# Nanobody design against a HicA family toxin

The target was a bacterial HicA family toxin from a type II toxin-antitoxin system.

Target sequence: MTSGLPVLSGRKVVRILEKFGWQVVRQSSSHIIMVKEGEAVTLSVPDHYEVAKGTLRSLIRSAGLTVEQFVSAI

Starting nanobody (numbered sequentially, not by an antibody scheme): QVQLQESGGGLVQAGGSLRLSCAASGSITDDTLVGWYRQAPGKQREFVAISTDERILYAGSVKGRFTISRDNAKNTVYLQMNSLEPEDTAVYYCNVFENQVKYWGQGTQVTVSA

Here is the predicted structure of the unmutated complex.
Amino acid sequence: MTSGLPVLSGRKVVRILEKFGWQVVRQSSSHIIMVKEGEAVTLSVPDHYEVAKGTLRSLIRSAGLTVEQFVSAI
Amino acid sequence: QVQLQESGGGLVQAGGSLRLSCAASGSITDDTLVGWYRQAPGKQREFVAISTDERILYAGSVKGRFTISRDNAKNTVYLQMNSLEPEDTAVYYCNVFENQVKYWGQGTQVTVSA
């Protein structure tokens, strides 16, 4: 746990990303879509009870964050 | 696959207005996230306006001056730009996000002179 990503739901991931200025612009049954002012990237967060670690790493990178920055905001 | 073509850019004096259009080759539906982004020289591309079936969101710097709209029957997205300022000078890109894929147009230049 101290060196890796924890298990997080999609909704928890969204709440963490909101702390970094990402905003939800659409929710579907399977994905939550987020954008951020100043960023061209659009994030698509799976709305699952558990987000796969590889997917989470990709979201963190796309959000312009290090794993350390993301984890510190949990 | 969606292909996008912007039009309506040009040179305008500060305080003026322009209307941008974006023609999409594929169907735009209520499920389609549509948007406008811009890129000024030496800067990263940034969002300007985004429209979904749930909400419309504007960048703070354009709020109250710009209006995004769409006509799904015509597969067209619009950006009405009023009270233009020199800081609005940029290449404006239409964007569609569908099925987790982001599609971009070629861009149209907007230049606002003092």

Everything said here about structures and binding comes from computational prediction rather than measurement.

Design 1. The CDR1 mutation p.Thr32His was predicted to be neutral. Neither threonine nor histidine made a lasting contact with the target, which probably explains why the larger ring mattered so little. The starting nanobody remained the baseline, the best design so far and the one on which each new design was built.

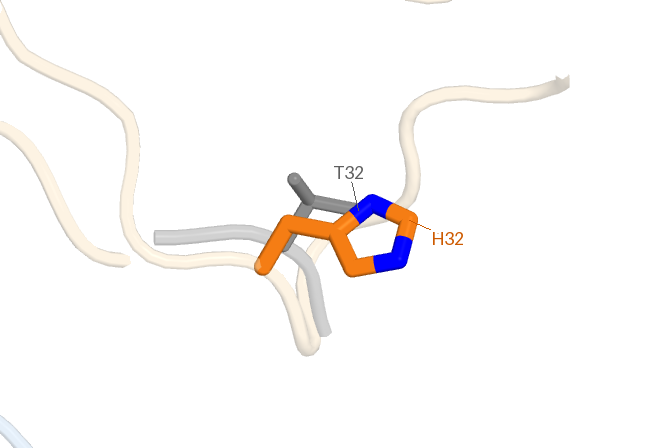
Close-up of p.Thr32His, with the old side chain in gray and the new one in orange; target residues, blue in these close-ups, are too distant to appear here. The close-ups each come from a single predicted structure, whose polar contacts are dashed; some don't hold up in repeat predictions, and the text doesn't count them.

Design 2. Also in CDR1, p.Asp30Gln was predicted to be tolerated, with no gain. Asp30 had formed a backbone hydrogen bond to target Arg26, whereas glutamine had no consistent partner. That bond apparently contributed little, and the baseline was unchanged.

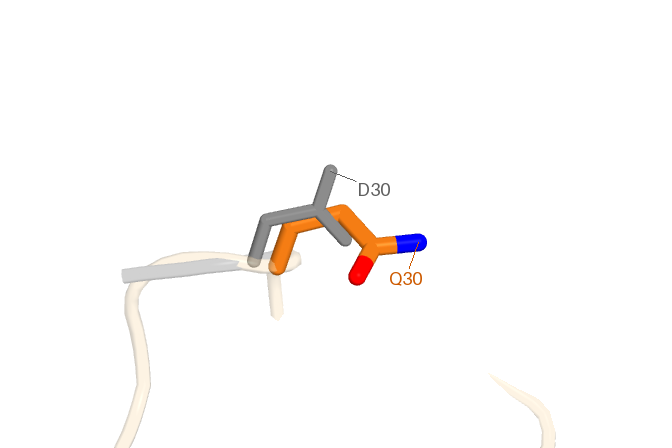
Close-up of p.Asp30Gln, with no target residue near enough to be drawn.

Design 3. With p.Leu57Ser in CDR2, the nanobody was expected to be a weaker binder. Leu57 had rested against Gln23 and Val25 on a strand of the target. The mutant could not be placed reliably, so its contacts were unknown, but small, polar serine would plausibly cover this patch less well. Leucine was kept.

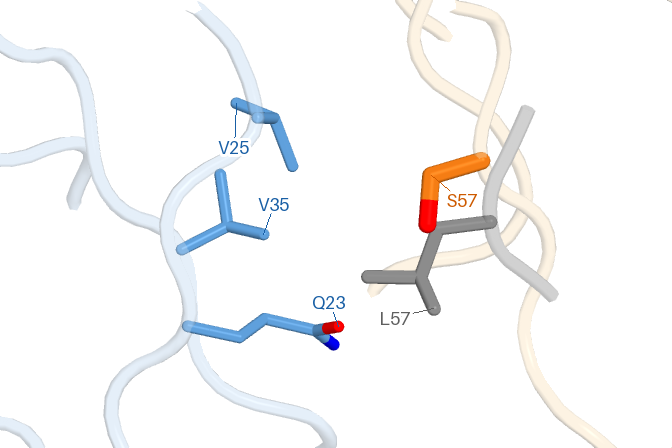
Position 57 in p.Leu57Ser, with target Gln23, Val25 and Val35.

Design 4. At the same position, p.Leu57Phe ranked worse than the baseline and was discarded. Again, no dependable model of the complex emerged. Phenylalanine is hydrophobic like leucine, so the site beside target Gln23 and Val25 seemed to select for size and shape as well.

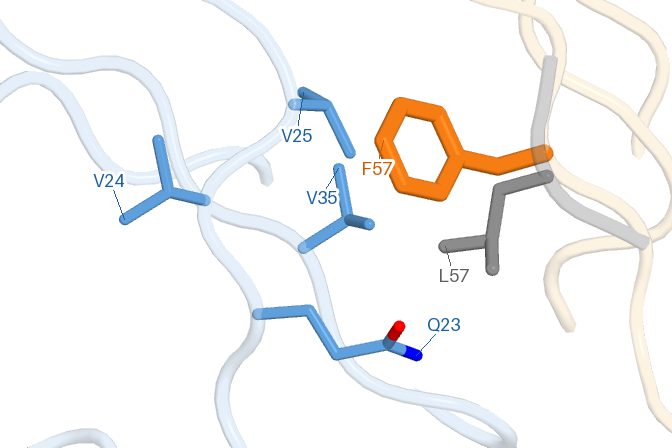
The p.Leu57Phe mutation beside target Gln23, Val24, Val25 and Val35.

Design 5. The CDR2 mutation p.Thr52Val was predicted to be deleterious and was dropped. Thr52 had hydrogen-bonded to the backbone of target Val25 while lying against Val25 and Arg26. Valine has nearly the same shape but lacks the hydroxyl, making loss of that bond a likely cause, although the mutant's binding mode was uncertain.

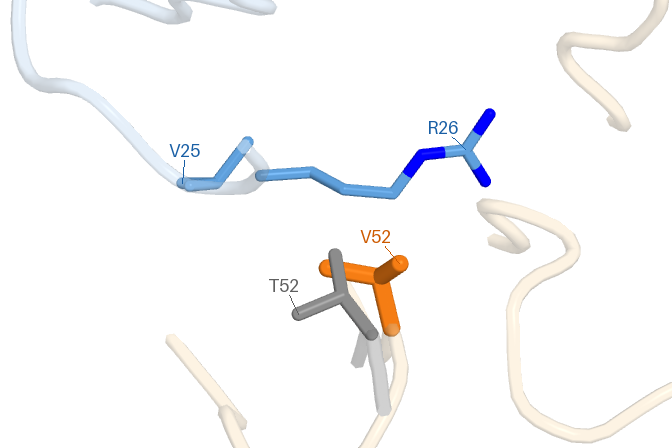
Close-up of p.Thr52Val with target Val25 and Arg26.

Design 6. Together, p.Asp31Thr in CDR1 and p.Ile50Met in CDR2 were predicted to weaken binding. Asp31 had engaged target Arg26 through a salt bridge, a backbone hydrogen bond and packing, while Ile50 had touched target Val35. The pair removed a charge and replaced a branched side chain with a flexible one. The resulting complex was too uncertain to interpret, and the two effects could not be separated. Neither mutation was kept.

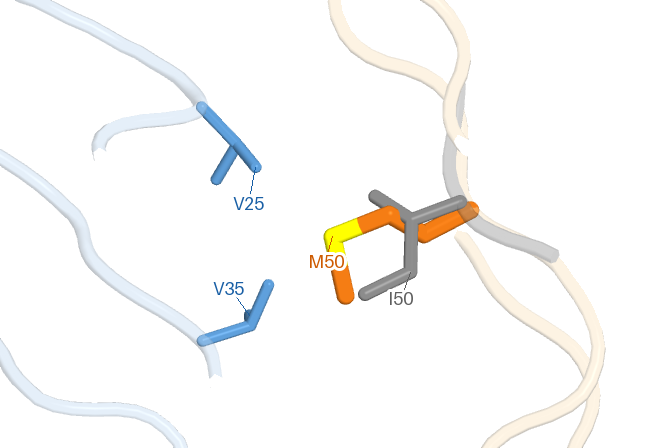
The p.Ile50Met mutation with target Val25 and Val35.

Design 7. In CDR3, p.Phe97Ser was predicted to be damaging. The Phe97 ring had covered target Ile33 and Thr42, a surface that serine is probably too small to shield. No trustworthy placement of the mutant was available to confirm this, and phenylalanine stayed.

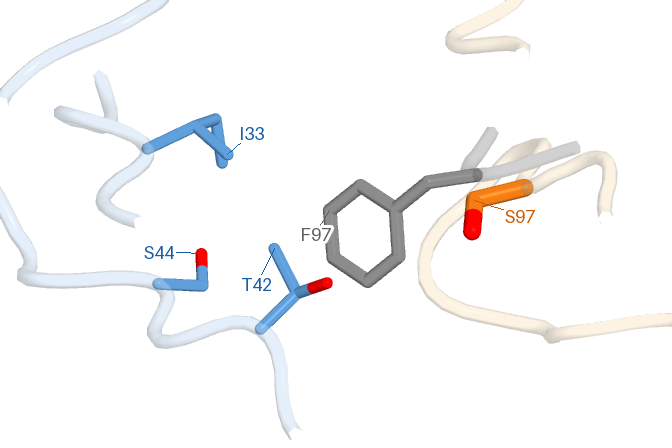
Close-up of p.Phe97Ser with target Ile33, Thr42 and Ser44.

Design 8. The CDR2 mutation p.Glu54Gln was predicted to be beneficial and became part of the baseline. Like glutamate, glutamine lay against target Arg26 and hydrogen-bonded to the backbone of target Gln27, so these contacts did not require a negative charge. The neighboring binder residue Arg55 gained a hydrogen bond to target Gln23, which may account for the improvement.

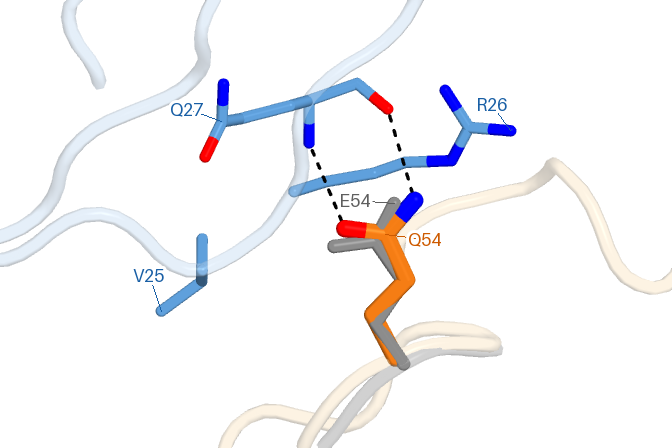
The p.Glu54Gln mutation beside target Val25, Arg26 and Gln27.

Design 9. With p.Ala59Pro at the end of CDR2, the nanobody ranked far better and became the new baseline. Alanine had only grazed Glu37 in a loop of the target, whereas the proline ring sat against it. Framework Phe47 also gained contact with target Val35, although binder Gly60 lost its backbone hydrogen bond to Glu37. Proline restricts the backbone, and a stiffer, closer fit may have outweighed the lost bond.

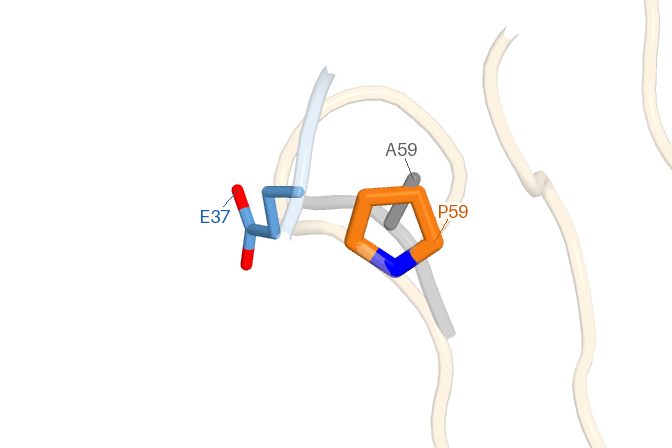
Close-up of p.Ala59Pro with target Glu37.

Design 10. The CDR3 mutation p.Lys102Arg was predicted to weaken binding greatly and was rejected. Lys102 had hydrogen-bonded to the backbone of target Ala40 and to Thr42, and had also lain along Thr42. Arginine kept only the hydrogen bond to Thr42. Elsewhere, binder Arg45, Ile50 and Phe97 lost their packing against target Ala40, Val35 and Ser44, respectively. Positive charge alone seemed insufficient here, and the broader guanidinium group may have disturbed the surrounding fit.

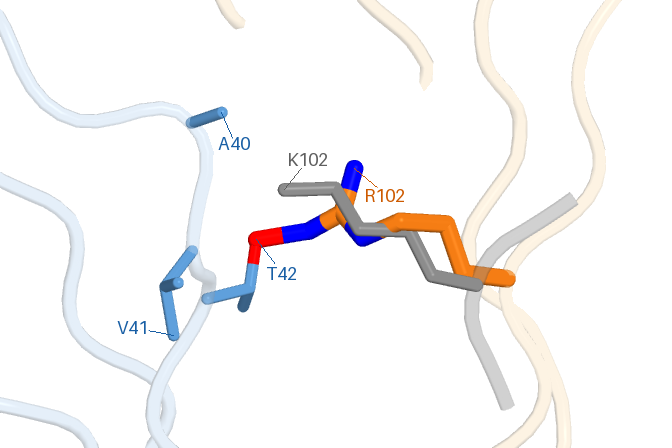
The p.Lys102Arg mutation with target Ala40, Val41 and Thr42.

Design 11. In CDR2, p.Arg55Gln was predicted to be deleterious. Arg55 had hydrogen-bonded to target Gln23 and the Val24 backbone while resting against Val25. Glutamine kept the Val24 and Val25 contacts and added a bond to the Val25 backbone, but lost the bond to Gln23. Binder Ile50 also lost contact with target Val25, and binder Phe97 with target Ser44. Arginine's longer reach probably suited this strand better, and it was retained.

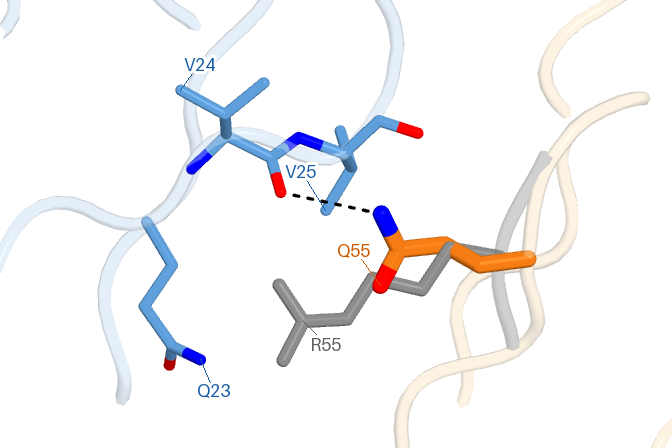
Close-up of p.Arg55Gln with target Gln23, Val24 and Val25.

Design 12. Combining p.Thr52Gln and p.Asp53Thr in CDR2 gave a design expected to be a much weaker binder, and both were discarded. In the baseline, Thr52 bonded to the target's Val25 backbone and Asp53 formed a salt bridge with target Arg26. A longer side chain at 52 might not fit, and threonine at 53 cannot form a salt bridge. Either could have been responsible, and the mutant's position on the target remained unresolved.

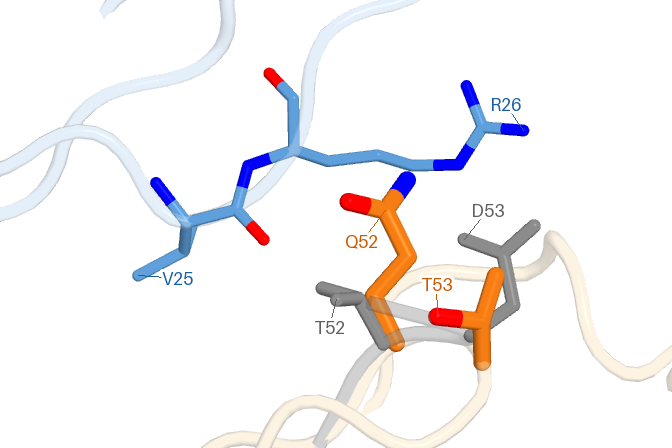
The p.Thr52Gln and p.Asp53Thr variant laid onto the baseline's pose, with target Val25 and Arg26.

Design 13. The mutation p.Leu57Tyr ranked worse, and leucine stayed. In this baseline, Leu57 touched only target Gln23. Tyrosine hydrogen-bonded to target Gln23 and Glu37 and made contact with both, as well as with Val25 and Val35. These richer contacts did not explain the outcome, although it agreed with design 4 in suggesting that an aromatic ring was a poor fit.

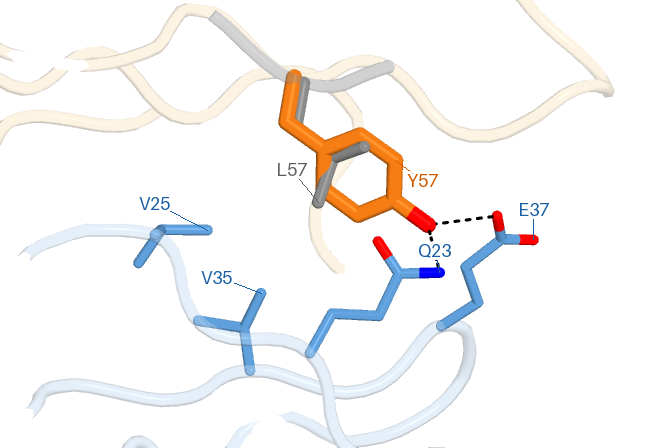
The p.Leu57Tyr mutation among target Gln23, Val25, Val35 and Glu37.

Design 14. With p.Arg55Ser, the nanobody was expected to be a weaker binder. Serine made a hydrogen bond to the target's Val25 backbone but gave up arginine's bonds to Gln23 and Val24 and its packing against Val25. As in design 11, a shorter, uncharged side chain appeared unable to span the strand. The baseline stood.

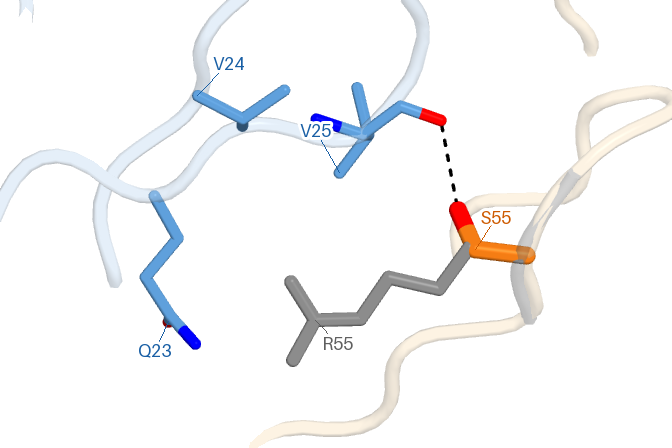
Close-up of p.Arg55Ser with target Gln23, Val24 and Val25.

Design 15. The CDR1 pair p.Asp31Thr and p.Leu33Ile was predicted to be advantageous, and both entered the baseline. Thr31 stayed against target Arg26 without aspartate's salt bridge. At binder position 33, leucine had touched target Ile33, and isoleucine reached Arg26 as well. Binder Phe97 lost contact with target Ser44. Better packing around Arg26 may have offset these losses, but neither mutation was tested alone, so the gain could be credited only to the pair.

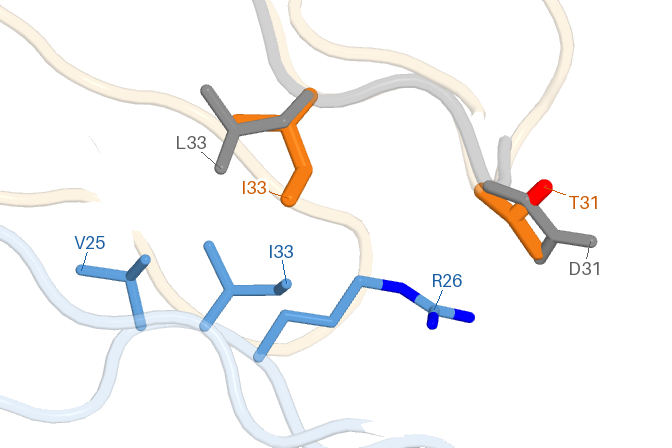
The p.Leu33Ile and p.Asp31Thr mutations with target Val25, Arg26 and Ile33.

Design 16. Together, p.Ile33Gln and p.Arg55Ser were predicted to be severely damaging and were not kept. Binder Ile33 had fitted against target Arg26 and Ile33, whereas glutamine only brushed target Val25, Ile33, Val35 and Thr42. Ser55 again traded arginine's contacts for a bond to the Val25 backbone, and binder Ile50 lost contact with Val25. The drop exceeded that for p.Arg55Ser alone on the previous baseline, suggesting an added cost for a polar amide on this largely hydrophobic patch.

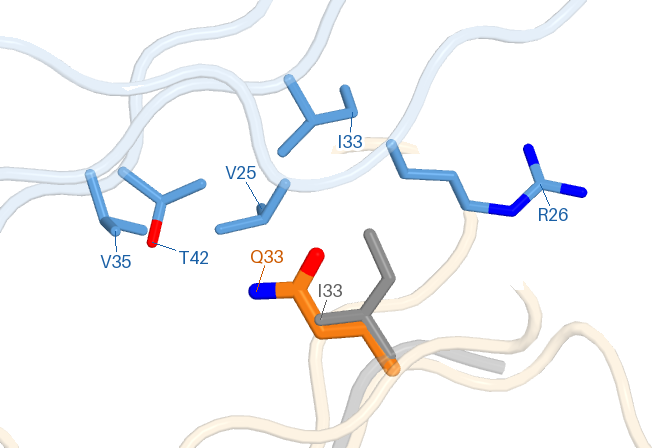
The binder's p.Ile33Gln mutation with target Val25, Arg26, Ile33, Val35 and Thr42.

Design 17. The combination of p.Asp53Ser and p.Lys102Thr was predicted to weaken binding and was set aside. Ser53 made only glancing contact with target Arg26, where aspartate had formed a salt bridge. Thr102 held none of lysine's contacts with target Ala40 and Thr42. Binder Thr31 also exchanged its packing against Arg26 for a backbone hydrogen bond. Polar anchors were lost at separate sites, and either loss could have driven the result.

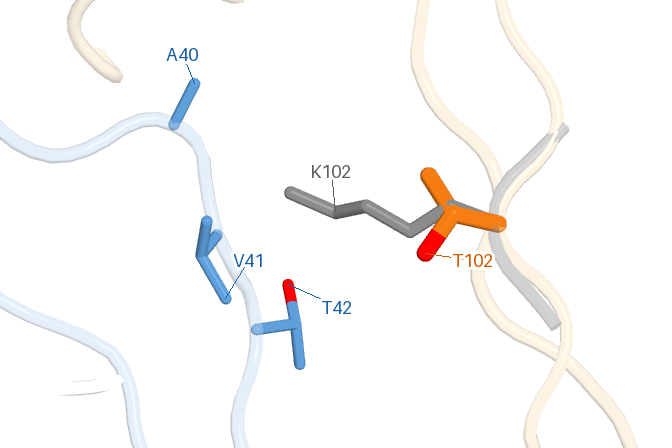
Close-up of p.Lys102Thr with target Ala40, Val41 and Thr42.

Design 18. The mutation p.Leu57Gln was predicted to be deleterious, so leucine was retained. In place of leucine's packing against target Gln23, glutamine hydrogen-bonded to that residue and leaned against Val25. Binder Arg55 lost its own bond to Gln23, so the new bond may merely have displaced an existing one. Across the mutations at 57, a medium-sized aliphatic side chain seemed the best match.

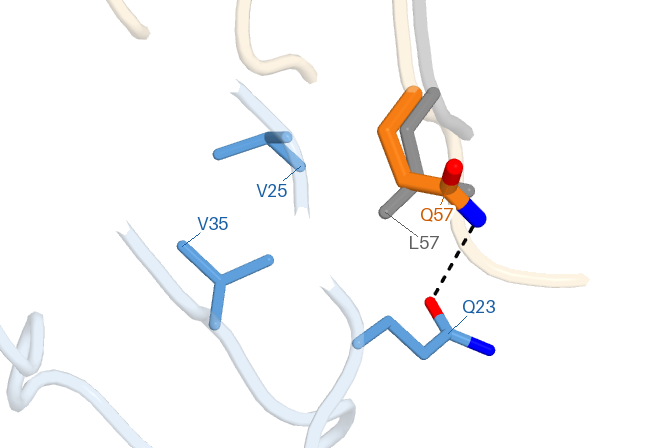
The p.Leu57Gln mutation with target Gln23, Val25 and Val35.

Design 19. In CDR1, p.Thr31Ser was predicted to be neutral, leaving the baseline as it was. Thr31 had rested against target Arg26, which serine scarcely reached. The contact afforded by threonine's extra methyl group therefore seemed to matter little.

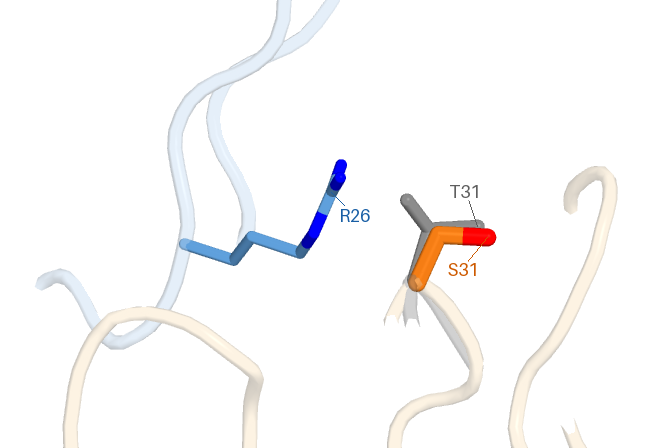
Close-up of p.Thr31Ser with target Arg26.

Design 15 was the best overall, carrying p.Asp31Thr, p.Leu33Ile, p.Glu54Gln and p.Ala59Pro. It was expected to be a much stronger binder than the starting nanobody, and its interface was modelled with confidence.

Final sequence: QVQLQESGGGLVQAGGSLRLSCAASGSITDTTIVGWYRQAPGKQREFVAISTDQRILYPGSVKGRFTISRDNAKNTVYLQMNSLEPEDTAVYYCNVFENQVKYWGQGTQVTVSA

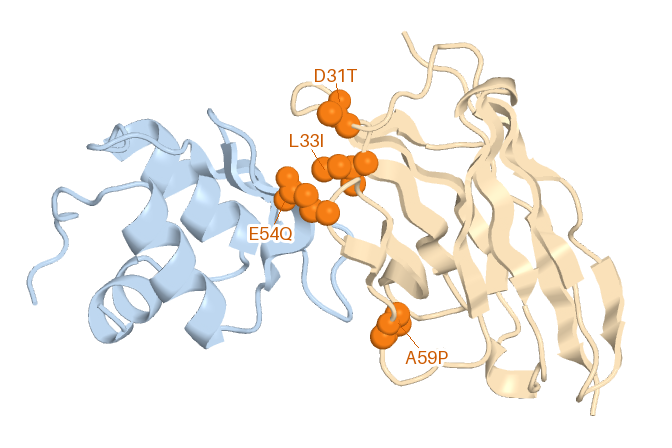
The whole final complex, with the target in pale blue, the binder in pale orange and the side chains that differ from the start as orange spheres.

Along the target strand from Gln23 to Gln27, the predictions favored a CDR2 that bonded to the exposed backbone while covering Val25 and Arg26. This meant a small hydroxyl side chain at binder position 52, a neutral amide at 54, a long arginine at 55 and leucine at 57. Asp53 supplied a salt bridge to target Arg26, although it was only ever mutated alongside another residue. Binder positions 30 and 32 tolerated the changes tried, and either threonine or serine served at 31.

Over target Val25, Ile33, Val35 and Thr42, the predictions favored hydrophobic cover, provided by binder Ile33, Ile50 and Phe97. At the target loop from Lys36 to Thr42, they favored proline at binder position 59 against Glu37, and lysine at 102 bridging Ala40 and Thr42. Framework Tyr37, Arg45, Glu46 and Phe47 also lined this loop, and binder Gln100 bonded to target His31, but none of these was varied.

The predictions argued against removing the hydroxyl at binder position 52, shortening Arg55, putting aromatic or polar residues at 57, shrinking Phe97 to serine and replacing Lys102 even with arginine. A polar residue at binder position 33 was probably also unfavorable. Additional hydrogen bonds did not by themselves improve predicted binding, and the favored mutations were modest ones that left the main anchors in place.